Researcher: Let's start with the sequences. The target is a mobile element protein from Enterobacterales, and what we have may be only one domain of it.
Target sequence: MALNDSKIRAAKPLAKSYKLTDSQGLYLTVSASGAKLWYFRYRLGGKENRLAFGPYPQTTLSEAREKRDAARNKRPAFGDRRQSSTSVSP
Starting binder, a 92-residue minibinder: SSEEEEKEKLKIQMIDIMKDMIENMKEFADSIDKNPELTKEDIKEYLKTQRSAWKKHYEQFKKEFGSSEEVEKLNKELEEVVKEIEKKAEKR

Co-folded model of the target and the binder:
Amino acid sequence: MALNDSKIRAAKPLAKSYKLTDSQGLYLTVSASGAKLWYFRYRLGGKENRLAFGPYPQTTLSEAREKRDAARNKRPAFGDRRQSSTSVSP
Amino acid sequence: SSEEEEKEKLKIQMIDIMKDMIENMKEFADSIDKNPELTKEDIKEYLKTQRSAWKKHYEQFKKEFGSSEEVEKLNKELEEVVKEIEKKAEKR
């Protein structure tokens, strides 16, 4: 299930950092100190990487999703439909 | 061929994402002042993550496309943003 603000606000720090997953590569980390930081996981030229979008709530859920969508437009998968076609071509 | 077009698109996309990384880091630097709950360790962990992601991206670019004046300029910009964030981390 995608995140909502209630879920994010209810997340409390644990001894180890952990992740709350939204969708399409977007996730929020909750550090042991309680800091909540947005990340976007993507694949570029066959390698996985991630972008950091900043802390919640300074970067809102809506803003994080906007940044995800903008970043996806710059990924090879978005711009290289032919690579996606090669691996999952109809 | 479509492979040559695909490679050129990858090059442009990699540069655009590098610019995004720098802009996101500039925004993070500004958010530190607005987020006193961020600890020195949180900021250092953020930097470690961003440096690792940048290094992976930069090395991939050099392997695929060689040296680029634009990417060298972006690398300098990244170092400047990192220094700004480190300075703010030291104030914690």
Where does the binder sit?

Modeller: On a surface built mostly from target strands, including S31, G34, A35, L37, Y39, Y42, L44 and the run E48 to P55. Beside them lie helix residues K67, A70, N73 and K74, and loop residues such as Y56 to Q58 and P76 to F78. The binder lays two helices across this. In helix 1, binder D20 and E27 form salt bridges with target K74 and K67, and binder F28 rests on target P55. In helix 2, binder D42 hydrogen-bonds to target S31 and S33. All of this, and every effect on binding we discuss, comes from a structure prediction model, not from a laboratory test.

Researcher: The starting design is our first baseline, then. Take D42G, at the start of helix 2.

Modeller: Predicted binding is much weaker, so the baseline stays. D42 hydrogen-bonds to target S31 and S33 and packs against target A35. G42 has no steady contact with the target, probably because glycine has no side chain to offer. Binder K34 also loses its contact with target Q58.

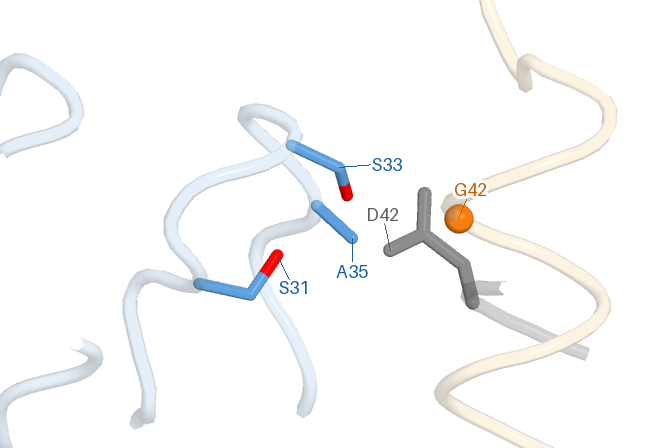
D42G, with the old side chain in gray, the new residue in orange and target residues S31, S33 and A35 in blue. Dashes in these pictures mark polar contacts in a single prediction; the text goes by what most predictions agree on, which may be fewer bonds.

Researcher: Next, a double mutant in helix 1: Q13A with I17Y.

Modeller: It is inferior by the score, and the baseline is kept. A13 gives up target R75 and only grazes K74. Y17 actually touches more of the target than I17 does: Y42, L51, A71, K74 and F78, against Y42, L44 and R75. Elsewhere, though, binder L10 leaves target L44, D42 loses its hydrogen bond to target S31, and the A53 backbone loses the one to target N49. Perhaps the larger tyrosine shifts its neighbors, but the two edits can't be separated.

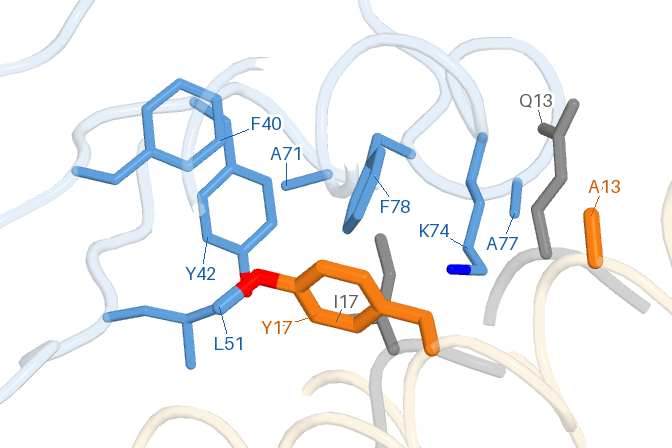
Q13A and I17Y, near target residues Y42, L51, K74 and F78.

Researcher: Back to position 42, this time with D42H.

Modeller: By the score this mutant is far inferior, and it is not carried forward. The model doesn't settle on a reliable placement for it, so there are no new contacts to read. What is certain is that histidine replaces a small, negatively charged side chain with a bulkier ring, which may not suit the spot beside target S31 and S33.

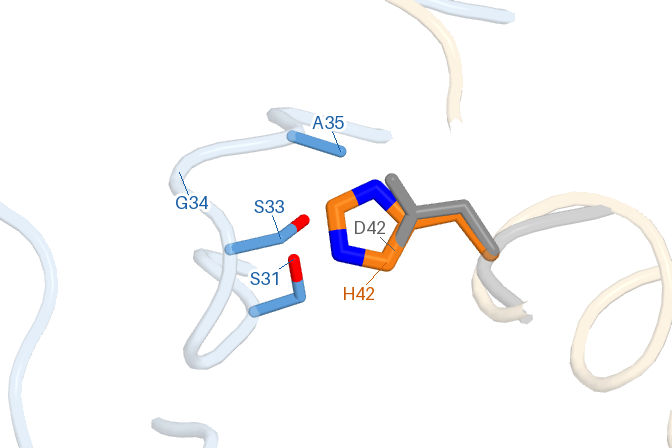
D42H, laid onto the earlier design's pose beside target residues S31, S33, G34 and A35.

Researcher: Now three edits together: Q13V and K34D in helix 1, and A53M in helix 2.

Modeller: Predicted binding drops a long way, and the baseline stands. V13 trades target R75 for L44 and F78, and M53 reaches target R50 and L51, where A53 had only a backbone hydrogen bond to N49. D34, however, hardly meets target Q58, which K34 packs against; aspartate is shorter, which may be why. Binder S31 also leaves target P55, and T49 leaves R50. No single edit can be blamed.

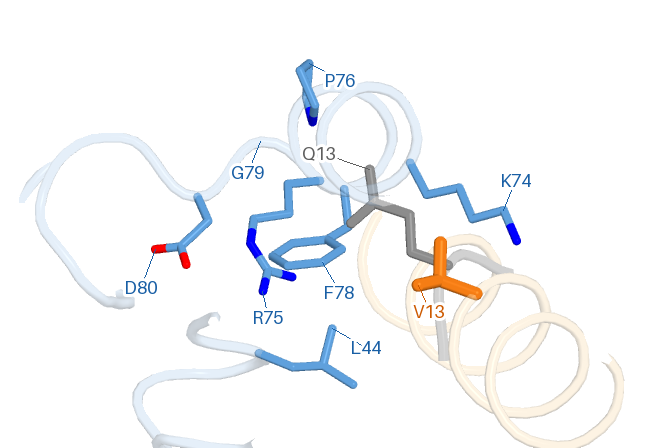
Q13V, near target residues L44, K74, R75, P76 and F78.

Researcher: And L10M alone, near the front of helix 1?

Modeller: Predicted binding is essentially unchanged, so the baseline isn't replaced. The side chain moves from target L44 to P76 and F78, and binder M14 joins it there. In exchange, I17 loses target Y42, K34 loses Q58, and the A53 backbone loses its bond to N49. One greasy side chain replaces another, which likely explains the small effect.

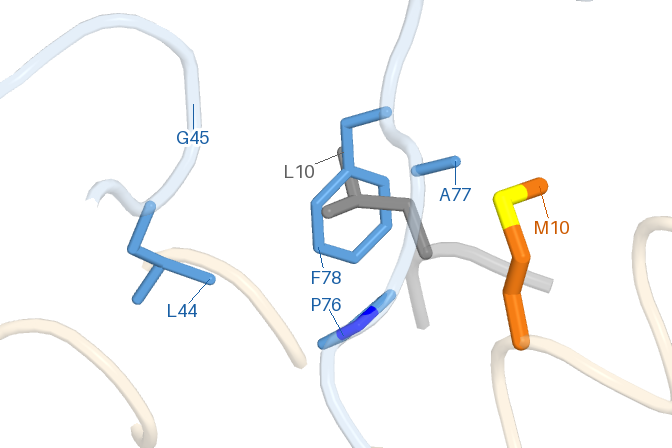
L10M, with target residues L44, P76 and F78 nearby.

Researcher: A53K, also alone, in the middle of helix 2?

Modeller: Much weaker predicted binding; the baseline stays. A53 offers a backbone hydrogen bond to target N49, while K53 merely brushes N49 and R50. The damage spreads along the helix: binder T49 loses target R50, and K56 and Q60 lose their hydrogen bonds to the backbones of E48 and L44. A long, positive side chain next to target R50, also positive, is a likely cause.

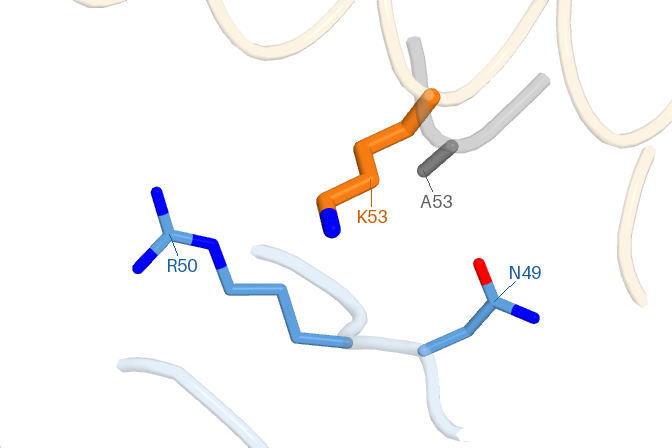
A53K, beside target residues N49 and R50.

Researcher: Next, L10V together with D42Q.

Modeller: This one is inferior by the score and goes no further. Q42 keeps everything D42 has: hydrogen bonds to target S31 and S33, and packing on A35. V10 moves to target P76 and F78, and binder E45 even gains a salt bridge with R50. The losses, at I17, K34 and A53, match those of L10M, which scores level. The contacts therefore don't account for the drop, though glutamine does lack aspartate's charge.

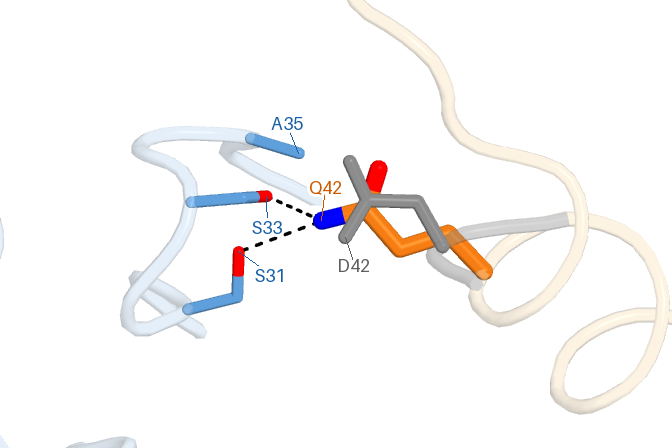
D42Q, facing target residues S31, S33 and A35.

Researcher: Three more in helix 1: E5M, M21Y and F28W.

Modeller: The mutant is far inferior by the score, and the baseline holds. Position 5 has no steady target contact before or after. Y21 still packs on target L51, and W28 still packs on P55. The losses are nearby: binder K34 leaves target Q58, N35 leaves P55, and D42 drops its bond to S31. The bulkier rings may push these neighbors aside, but the edits come as a set.

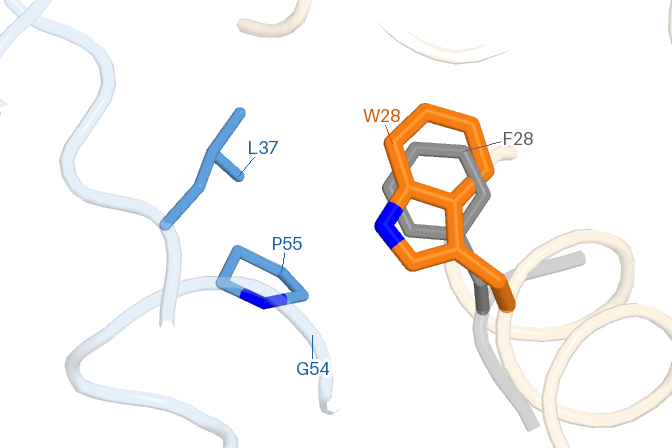
F28W, against target residues L37, G54 and P55.

Researcher: What about E6Q with F28A?

Modeller: Predicted binding is weaker, so we keep the baseline. Position 6 has no steady contact in either version. F28 packs on target P55, and A28 reaches nothing, presumably because it is too small. Binder L38 takes up P55, and S31 and N35 pick up target Q58, but L10 loses L44 and I17 loses Y42. F28A is the likelier culprit, though E6Q isn't tested apart from it.

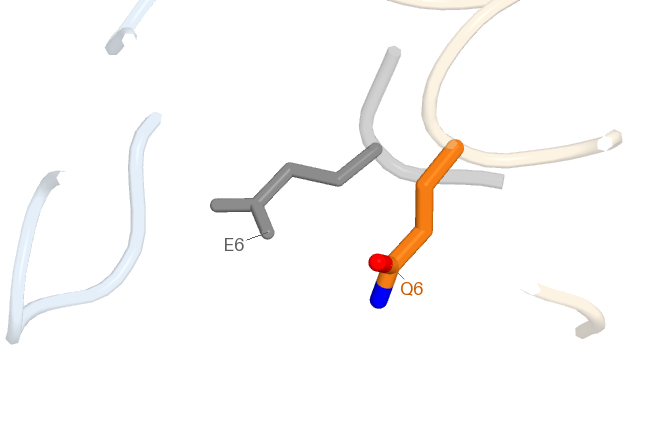
E6Q, with the old binder laid onto the new pose and no target residue close enough to be drawn.

Researcher: I17Q and S31D in helix 1, plus Q50E in helix 2?

Modeller: A large drop in predicted binding, and the baseline remains. In the baseline, I17 packs on target Y42, L44 and R75, binder S31 packs on P55, and Q50 lies at the edge of A52. The mutant has no pose firm enough to show what replaces those contacts, so the cause stays open.

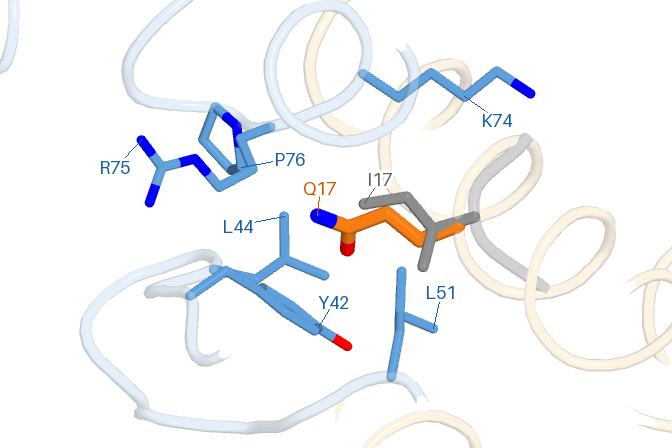
I17Q, laid onto the earlier design's pose near target residues Y42, L44, K74 and R75.

Researcher: Now K26L, in helix 1, with E37L, in the loop between the helices.

Modeller: Predicted binding is stronger, and this mutant becomes the new baseline. Position 26 touches nothing steadily, before or after. E37 is idle too, but L37 packs on target A35, and its backbone hydrogen-bonds to target S33. Binder N35 swaps target P55 for Q58 and a hydrogen bond to the backbone of Y56, and binder S31 adds Q58. I17 loses Y42. A greasy leucine plausibly suits target A35 better than a charged glutamate, though K26L may contribute.

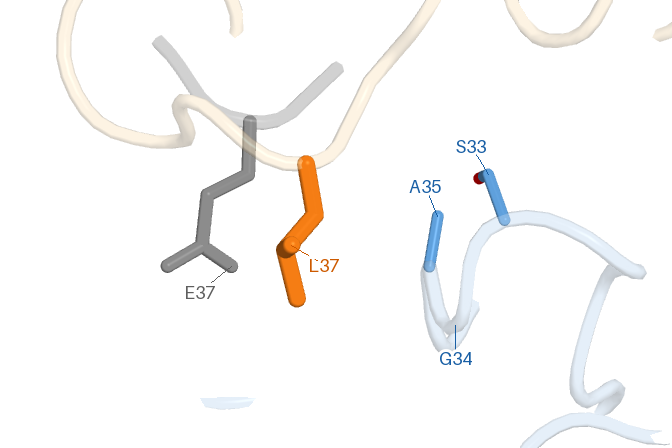
E37L, beside target residues S33, G34 and A35.

Researcher: On that baseline, I17V, F28K and K34R, all in helix 1.

Modeller: It is far inferior by the score, so the baseline is unchanged. V17 keeps target R75 and adds Y42, and K28 still packs on P55. K34 both packs on target Q58 and bonds to it through its backbone, whereas R34 scarcely reaches it. The loop suffers as well: binder L37 loses S33 and A35, and N35 loses its bond to Y56. A charged lysine is probably a poorer partner for proline than an aromatic ring, but three edits share the result.

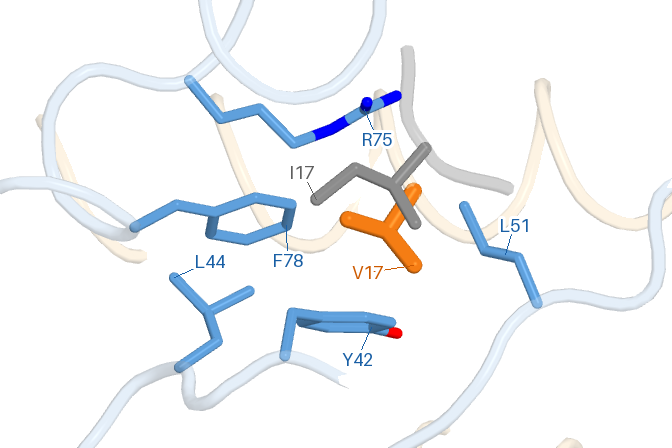
I17V, near target residues Y42, L44, R75 and F78.

Researcher: D20E and M21F in helix 1, with D42N in helix 2?

Modeller: Weaker predicted binding; the baseline stays. D20 has a salt bridge with target K74, and E20 just skims that lysine. F21 stays on target L51. N42 keeps its hydrogen bond to target S33 but loses the one to S31. Glutamate has the same charge as aspartate, so its extra length may be what fails here. The separate shares are unknown.

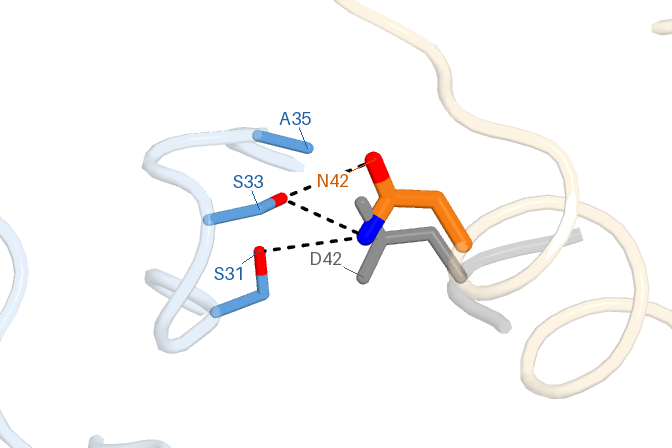
D42N, facing target residues S31, S33 and A35.

Researcher: Position 10 again, alone: L10K.

Modeller: This edit is superior by the score and gives us a new baseline. L10 packs on target P76; K10 packs on A77 instead. Binder N24 gains target K67, and E45 gains a salt bridge with R50, while M14 loses L44. Lysine is long enough to touch the target and still keep its charge in water, which may be the advantage, but the contacts don't prove it.

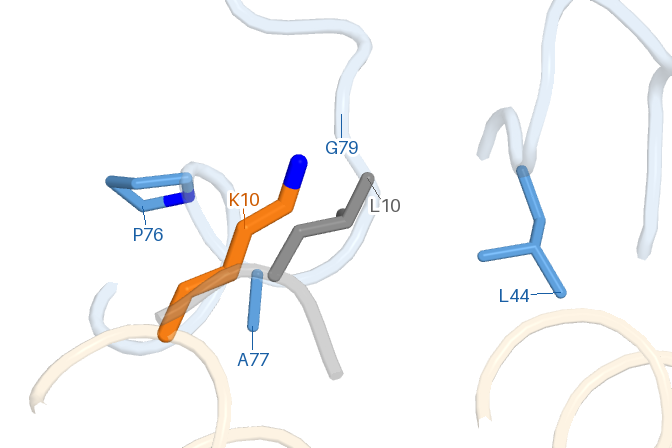
L10K, near target residues L44, P76 and A77.

Researcher: K10V, Q13T and S31Q, all in helix 1?

Modeller: Predicted binding is much weaker, and the baseline is retained. V10 packs on target A77 and F78. T13 keeps K74 but loses A77, perhaps because it is shorter than glutamine. Q31 holds the same target residues as the serine, P55 and Q58, and binder N24 loses K67. Losing K10 fits with the gain from L10K, but the drop belongs to all three edits.

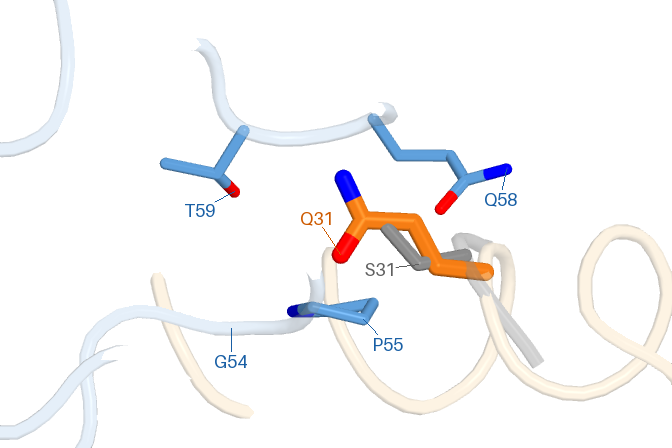
S31Q, beside target residues P55 and Q58.

Researcher: I17A in helix 1, with Y46F and Q50N in helix 2?

Modeller: Superior by the score, so this becomes the baseline. A17 barely meets target K74, where I17 packs on K74 and F78. F46 stays on target A52, and N50 keeps both its packing on A52 and its hydrogen bond to that residue's backbone. Around them, binder Q13 gains a bond to the backbone of target N73, N24 gains one to the backbone of A52, and D20 packs on K74. D42 loses its bond to target S31. The smaller alanine may let helix 1 settle closer, but the edits aren't separated.

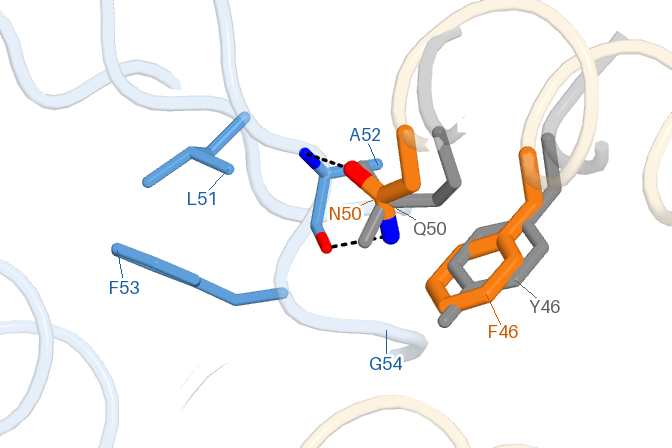
Y46F and Q50N, near target residues L51, A52 and F53.

Researcher: L37I, alone in the loop?

Modeller: The score hardly moves, so the edit isn't adopted. I37 still packs on target G34 and A35 but loses the backbone hydrogen bond to S33, and binder L38 leaves target L37. The two side chains are equally greasy and alike in size, which probably explains the tie.

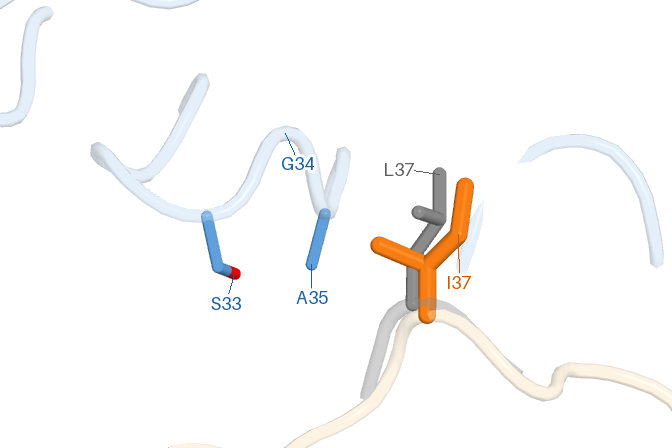
L37I, against target residues S33, G34 and A35.

Researcher: And A17Q, L37I and D42F as a set?

Modeller: Far weaker predicted binding; the baseline stands. There is no trustworthy placement to interpret. L37I alone is neutral, so the trouble more likely comes from A17Q, D42F or the combination. Phenylalanine replaces a charged side chain with a large greasy one, which may be a poor exchange at 42.

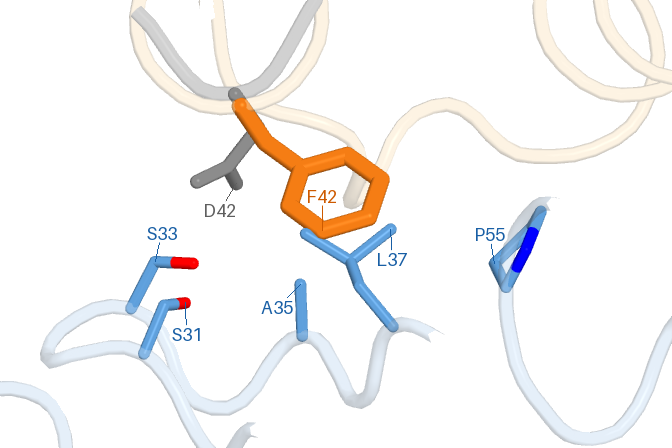
D42F, laid onto the earlier design's pose near target residues S31, S33, A35 and L37.

Researcher: Which design is best overall, then?

Modeller: The baseline we now hold, with L10K, I17A, K26L, E37L, Y46F and Q50N. It is far superior to the starting design by the score, and its modelled interface is confident.
Final design: SSEEEEKEKKKIQMIDAMKDMIENMLEFADSIDKNPLLTKEDIKEFLKTNRSAWKKHYEQFKKEFGSSEEVEKLNKELEEVVKEIEKKAEKR

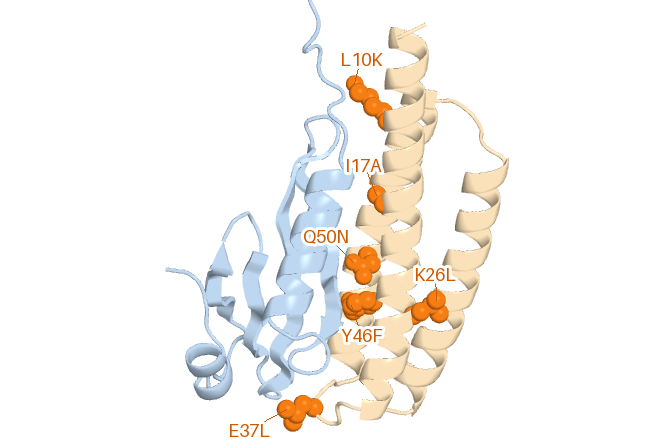
The whole final complex, with the target in pale blue, the binder in pale orange and the side chains that differ from the start as orange spheres.

Researcher: What does this target want from a binder?

Modeller: The predictions favor negative side chains opposite its lysines and arginine: binder D20 at target K74, E27 at K67 and E45 at R50. At 20, glutamate loses the salt bridge, in a mutant with other edits. Near target P55 they favor phenylalanine at 28; tryptophan, alanine and lysine all appear in weaker mutants, never alone.

At 37, a greasy leucine or isoleucine suits target G34 and A35. At 53, keep alanine: lysine alone is much weaker, and methionine also appears in a much weaker mutant. At 10, lysine is better than leucine on its own, while valine appears only in weaker mutants. At 17, alanine belongs to a stronger set, while tyrosine, glutamine and valine belong to weaker ones.

Keep aspartate at 42. Glycine and histidine alone are much weaker, and glutamine, asparagine and phenylalanine all sit in weaker mutants. The reason is less certain, because the final model shows D42 packing on target L37 without its original hydrogen bonds.

Lastly, keep the polar side chains that bond to the target's backbone: Q13 to N73, N24 and N50 to A52, and K56 to E48. Avoid bulk or positive charge beside target R50, and don't judge an edit by its contact list alone: Y17 touches more of the target, yet its mutant scores lower.